The target was a helix-hairpin-helix DNA-binding motif class 1 domain-containing protein from Oceanospirillales, possibly a single domain of the full protein.

Target sequence: MKIWNTFVKAALLSIMLSAGSAFSADTPQTAVNINNASIEQLEKMNGIGASKAQAIIEYRLQHGNFAKVDDIVKVKGIGPTFLEKNRAWLSVE

Starting 82-residue minibinder: SNFRPPKNFQQARDRFVLLLYKALDAEGDKEKKAELEVDLEDLAANIRDLLRKGKVKDSKQRAALRHMIAIIDGMVRMIRNQ

A model of the two together, with the target as the first chain:
């Protein structure tokens, strides 16, 4: 019986369905602040999938705010090619 | 733990969602679940602190934080019973 996965998946569904309006203001036409964006907002960006979004969130929760956009390459799975392609859409505000 | 204490609702929620993803990856792995238990207990303590110190005032957000604590407690109980 896999009650663990069932419980965890139900919890994920519950929390994601309850996402508040305070986290809904994400526009792909302006720079995304990598220090303020929620995991859901990061996942919706072009070129940032679930794995990269989780890694960005984990990094900033462990190390604090990014000082500059270039520091995003310190995140696991994010390298200079990703940075070069996405620099225009990223900010640290 | 490796996590800095959350200062607000968004940081607590981001950490909670991240730990749920880690929990899916821990299926069938006692060592990963043991590591996860430490992070879960730390987050629950931090969330209780946010509630106690009035750092989160919105009633809907406060209810969500209490819900997260309940989920965390359930997960810790399941880890301890395996």

The site on the target comprised a largely hydrophobic helix running through Trp4, Phe7, Val8, Ala11, Leu12 and Ile15, and a more polar region including Glu40, Glu58, Arg60, Leu61 and Gln62. The binder faced it mainly with its N-terminal loop and first and third helices. All structures and outcomes below were computed predictions, and none was verified experimentally. Each mutant of the binder was compared with the parent, the best design up to that point.

R13Y, L18I and A23V left the binder's predicted hold on the target much looser. Binder Arg13 had formed a salt bridge with target Glu40 and a hydrogen bond to the backbone of target Ile15, whereas the uncharged tyrosine offered only a hydrogen bond to Glu40 in their place. Binder Ile18 exchanged target Glu58 for Ile57, and Val23 lost target Val8 and the hydrogen bond to Trp4. Any of these could have contributed, and the starting design remained the parent.

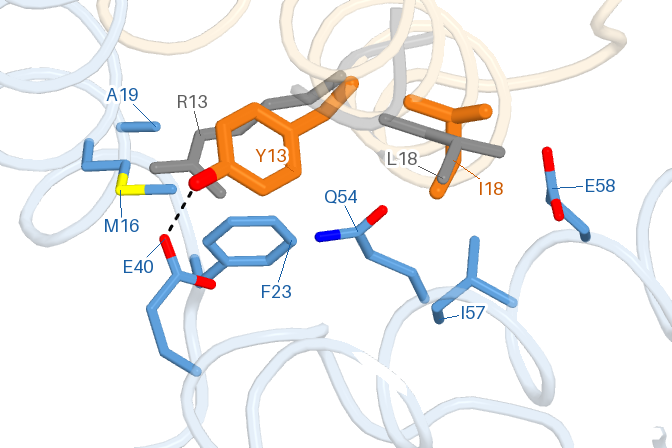
R13Y and L18I near target Glu40, Gln54, Ile57 and Glu58, with old side chains in gray, new ones in orange and target residues in blue. Each close-up shows one of several predicted models, with close polar atoms joined by dashes; the text follows the consensus of the predictions, so the two can differ.

All told, the R4A and I79F mutant was predicted to bind much more weakly. Binder Arg4 had lain along target Gln62 and His63 and made a backbone-to-backbone hydrogen bond with Leu61, but alanine made no lasting contact. Binder Phe79 still met target Trp4, so a loosened N-terminal loop seemed the likelier cause.

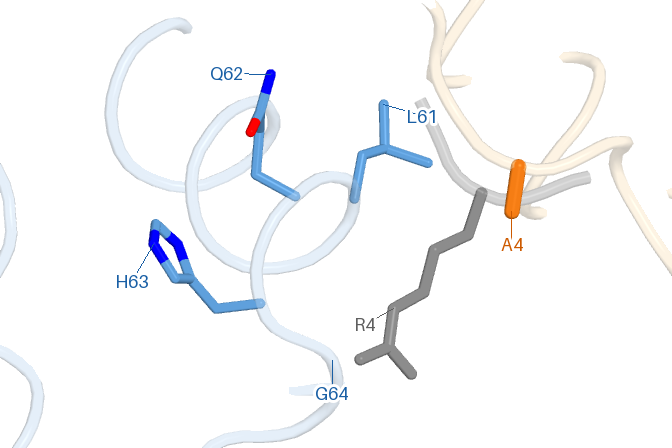
R4A beside target Leu61, Gln62, His63 and Gly64.

When N2H, F16Y and L18F were evaluated, the binder was predicted to bind more weakly than the parent. Binder His2 only grazed target Gln62, while Tyr16 stayed on target Ile15. The bulkier binder Phe18 shifted from target Gln54 toward Leu61, and may have disturbed the nearby salt bridge from binder Lys22 to target Glu58, which disappeared.

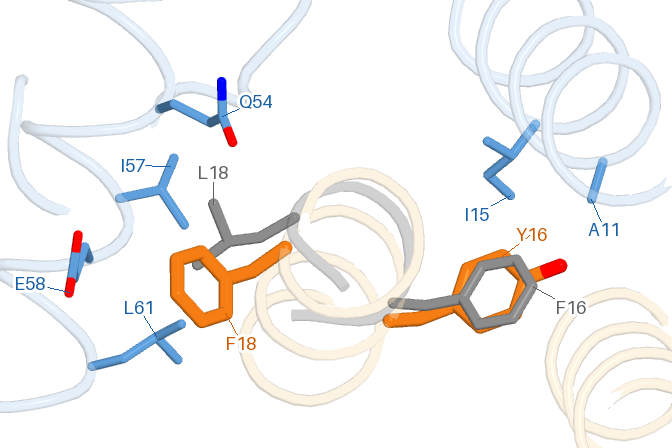
L18F and F16Y with target Ile15, Gln54, Glu58 and Leu61.

P6I and A64E improved predicted binding. Neither original residue had made lasting contact with the target, nor did binder Ile6. Binder Glu64, however, was long and polar enough to hydrogen bond with target Ser18, a plausible source of the gain, although an indirect effect of removing the proline could not be excluded. This mutant became the parent.

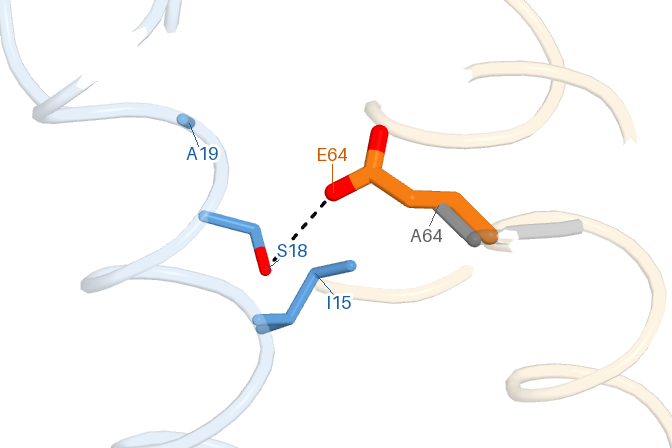
A64E near target Ile15, Ser18 and Ala19.

For the R15L, V17I and K33G mutant, the interface was predicted to bind better. Binder Leu15 kept arginine's contact with target Leu61, offering that nonpolar residue a matching partner. Binder Ile17 lay against target Ile15 and Ile39, as valine had, but with an extra carbon. These hydrophobic fits may have outweighed the contact with target Trp4 that was lost with binder Lys33. All three replacements were carried forward.

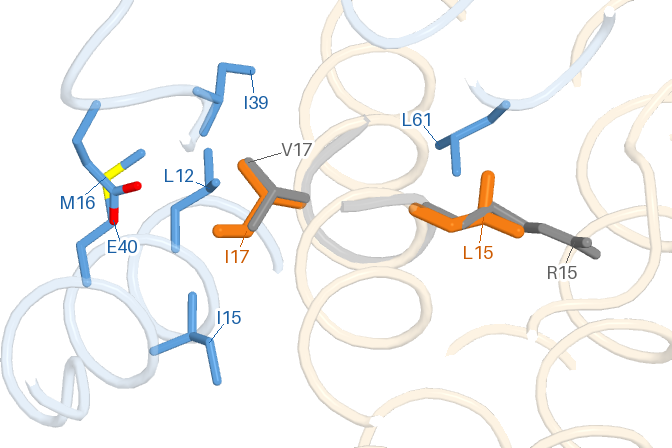
V17I and R15L among target Ile15, Ile39 and Leu61.

With D14F, K22H and M68F, binding would probably have been severely compromised. Binder Asp14 had paired with target Arg60, and binder Lys22 with target Glu58. Both salt bridges vanished, as Phe14 turned toward target Ser38 and Ile39 and His22 fell out of contact. Binder Phe68 still touched target Ile15, which pointed to the lost charge pairs as the likelier cause.

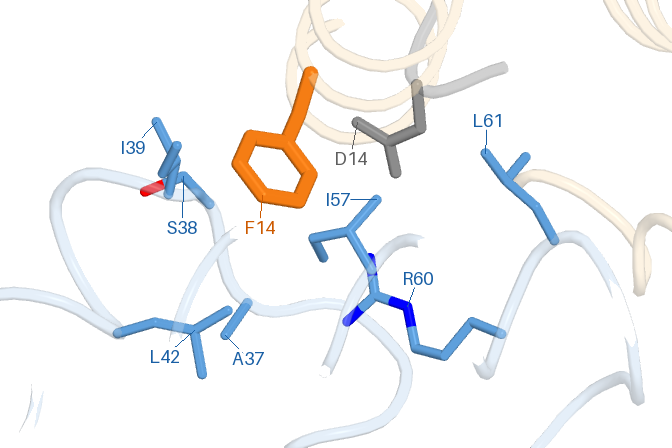
D14F near target Ser38, Ile39, Ile57 and Arg60.

R4S, Q11F and L20V left the predicted hold far looser, and the binder could not be placed reliably on the target. In the parent, binder Arg4 and Gln11 had both engaged target Leu61, and binder Leu20 had rested among target Val8, Ala11 and Leu12. Shorter side chains at positions 4 and 20 may have undermined both regions, but the new contacts were unknown.

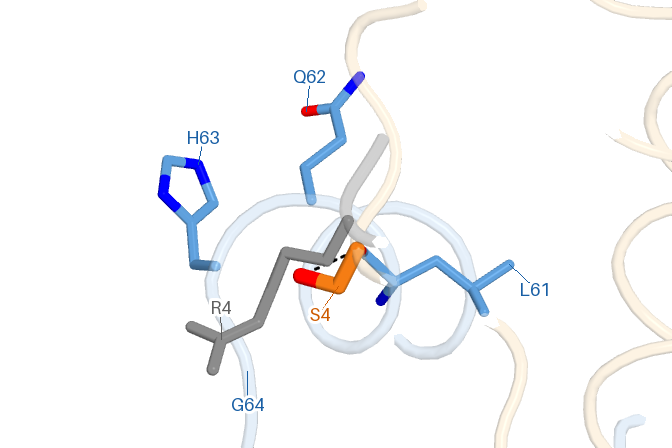
R4S beside target Leu61, Gln62, His63 and Gly64.

Overall, the N2R, L15V and M75L mutant was predicted to bind much more weakly. Binder Val15 still reached target Leu61, and Leu75 still met target Trp4 and Phe7. The clearest change was in the loop, where binder Arg2 left target Gln62 and neighboring Phe3 lost its contacts with target Glu58, Leu61 and Gln62.

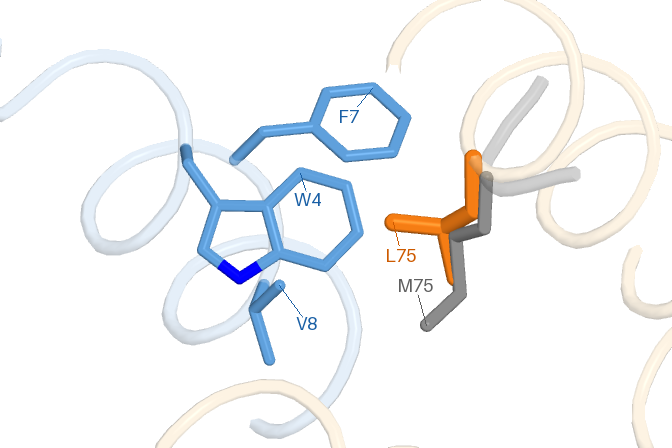
M75L against target Trp4, Phe7 and Val8.

The binder carrying N2M, F3V and K22R was computed to bind far more weakly than the parent. Binder Met2 only brushed target Gln62, and Val3 lost the surface that the phenylalanine ring had covered. Binder Arg22 retained a positive charge yet formed no salt bridge with target Glu58, suggesting that geometry mattered as well as charge.

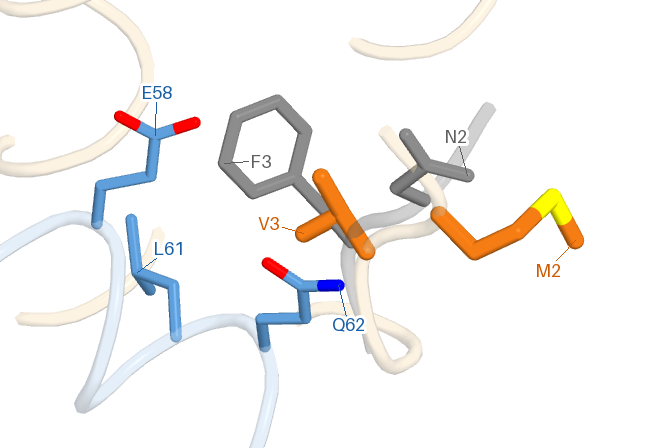
F3V and N2M near target Glu58, Leu61 and Gln62.

R13Y, M75E and I79R greatly weakened predicted binding. Binder Tyr13 lay against target Ala19 and Phe23, without arginine's bonds to Glu40 and Ile15. Binder Glu75 lost target Phe7, and both it and Arg79 placed charges beside target Trp4, where nonpolar side chains had been. That was probably a poor match for this aromatic patch.

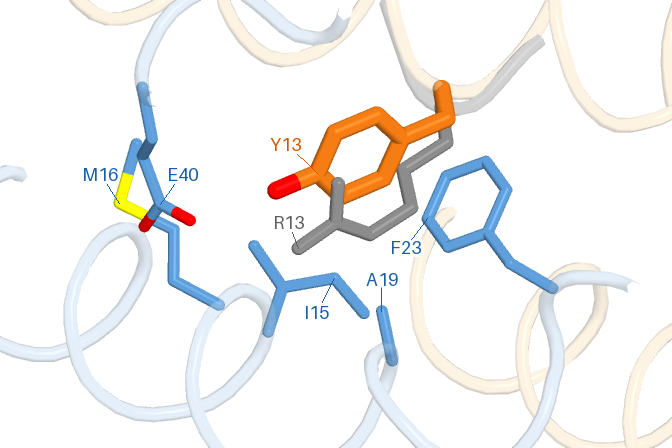
R13Y near target Ile15, Ala19, Phe23 and Glu40.

For the R13E and I79M mutant, the modelled interface bound less well. Binder Met79 preserved a nonpolar contact with target Trp4. Binder Glu13 made only glancing contact with target Ile15 and Ala19 and carried the same charge as target Glu40, so the lost salt bridge was the more plausible explanation.

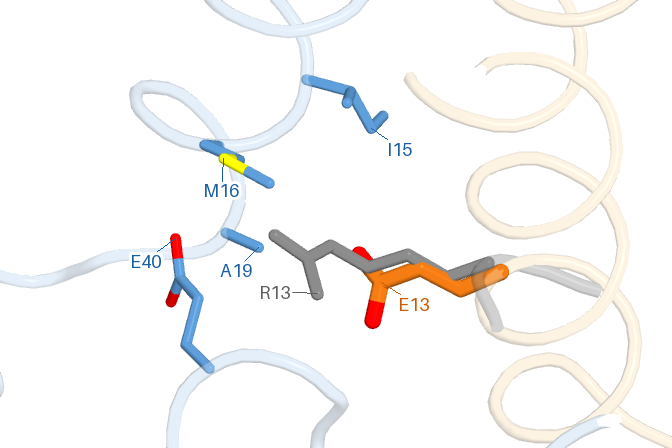
R13E near target Ile15, Ala19 and Glu40.

With R4P, L15R and E64L, predicted binding was heavily compromised. Binder Pro4, which restricts the backbone and lacks an amide hydrogen, touched target Leu61 but lost arginine's hydrogen bonds and its reach to Gln62, His63 and Gly64. Binder Arg15 returned a charge to the contact with Leu61, and Leu64 met target Ser18 without hydrogen bonding. Their separate effects could not be resolved.

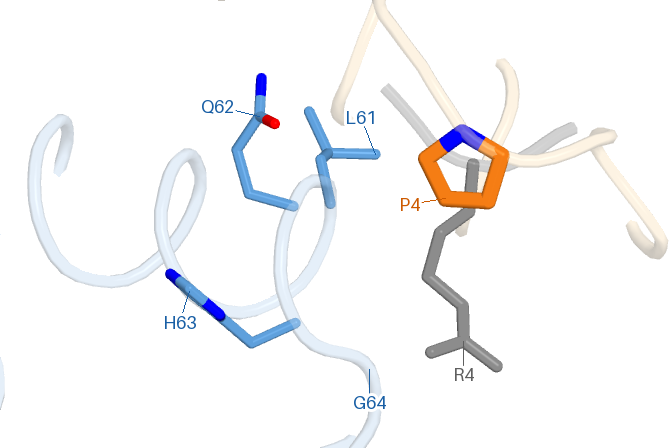
R4P beside target Leu61, Gln62, His63 and Gly64.

R13E and D14L left the predicted hold much looser, with no dependable placement of the binder. They removed the side chains that had formed salt bridges with target Glu40 and Arg60. The drop exceeded that of the earlier R13E mutant, suggesting that binder Asp14 made its own contribution, though the uncertain structure could not confirm this.

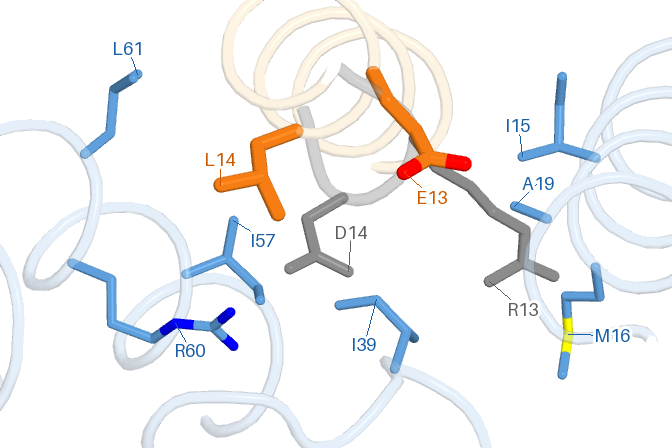
R13E and D14L near target Ile15, Ile39, Ile57 and Arg60.

Taken together, A34R, N46Q and I71V gave a mutant predicted to bind more strongly. Binder positions 34 and 46, in the second helix, had no lasting target contact before or after. The smaller binder Val71 met target Phe7 and Ala11, just as isoleucine had. The contacts did not explain the gain. This mutant became the parent.

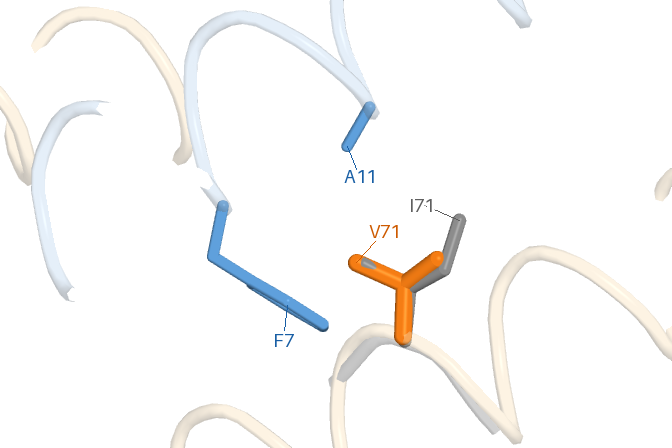
I71V against target Phe7 and Ala11.

On evaluation of N2S, F16V and E64H, the binder was predicted to bind about as strongly as the parent. Binder Ser2 preserved asparagine's hydrogen bond to target Gln62, and Val16 stayed on target Ile15. Binder Glu64 had by now only skimmed the target, whereas His64 touched target Ser18 and hydrogen bonded to the Gly20 backbone. This may have offset binder Arg13 losing contact with Ile15. The parent was retained.

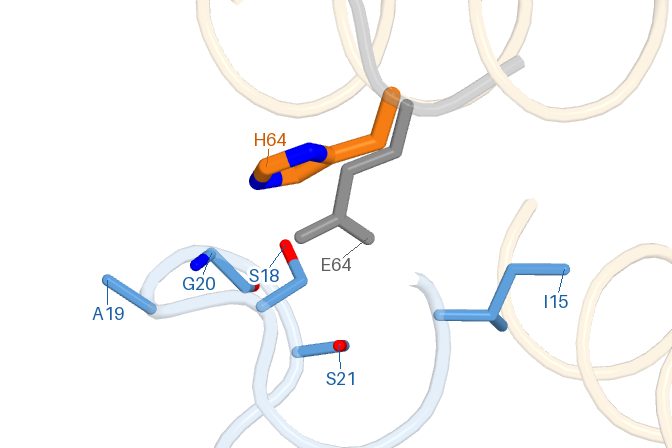
E64H near target Ile15, Ser18 and Gly20.

F3R, L15A and E27M sharply weakened predicted binding. Binder Arg3 lost phenylalanine's contacts with target Leu61 and Gln62, and Ala15 scarcely reached Leu61, probably leaving that hydrophobic side chain poorly covered. Binder Met27 still touched target Asn5, but lacked glutamate's hydrogen bond to it and its contact with Trp4.

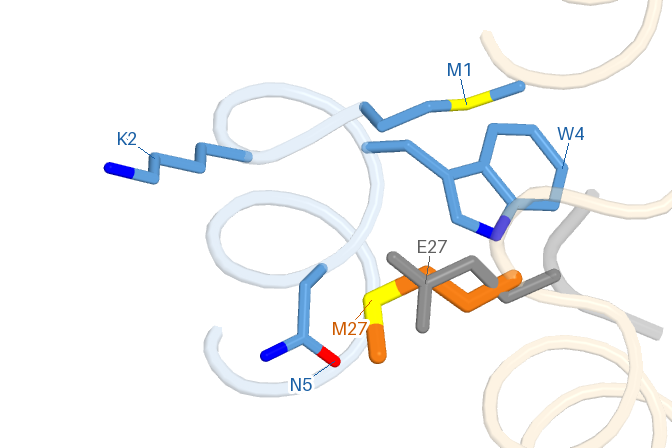
E27M near target Trp4 and Asn5.

For the F16L, A23H and E27D mutant, the interface was expected to bind less well. Binder Leu16 remained on target Ile15. Binder His23 hydrogen bonded to target Trp4 but lost Val8, as valine had there, suggesting that the space favored a small residue. Binder Asp27, one carbon shorter than glutamate, no longer reached target Trp4 or Asn5.

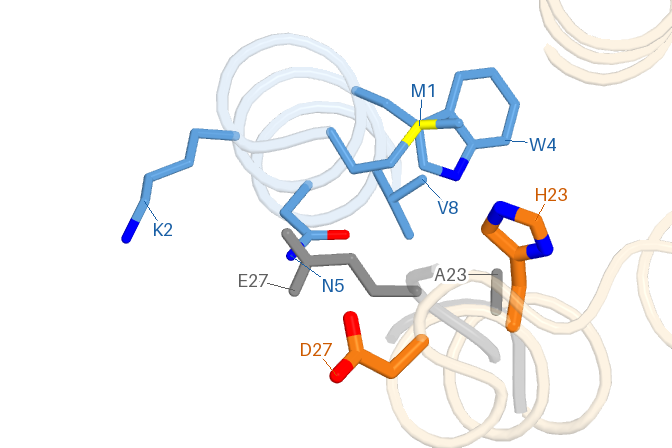
A23H and E27D near target Trp4, Asn5 and Val8.

The best design carried P6I, R15L, V17I, K33G, A34R, N46Q, A64E and I71V. It had a confidently modelled interface and was predicted to bind far better than the starting design.

Final sequence: SNFRPIKNFQQARDLFILLLYKALDAEGDKEKGRELEVDLEDLAAQIRDLLRKGKVKDSKQRAELRHMIAVIDGMVRMIRNQ

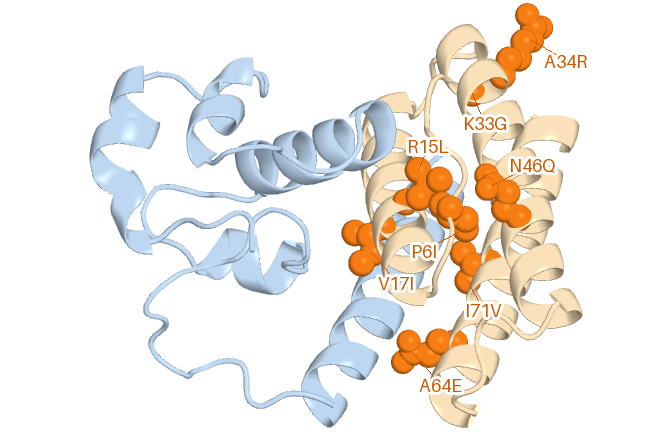
The final complex, with the target in pale blue, the binder in pale orange and side chains differing from the start as orange spheres.

Because replacements were always made in groups, the preferences of individual positions remained inferences. The predictions favored nonpolar cover for the target's first helix, with binder Ile17 on Ile15, Leu20 and Tyr21 around Leu12, a small Ala23 by Trp4 and Val8, and Val71, Met75, Met78 and Ile79 over the Trp4 and Phe7 patch. They also favored complementary charges, pairing binder Arg13, Asp14 and Lys22 with target Glu40, Arg60 and Glu58, respectively, along with a glutamate at binder position 27 to reach target Asn5. Around target Leu61 and Gln62, they favored a small hydrogen-bonding residue at binder position 2, the aromatic Phe3, the long Arg4 and the hydrophobic Leu15.

Some variation appeared tolerable at binder positions 16 and 64. The predictions argued against replacing binder Phe3 or Arg4, removing or reversing the paired charges, enlarging binder Ala23, shortening binder Leu15 or Leu20, or introducing charges at binder positions 75 and 79 beside the target's aromatic patch.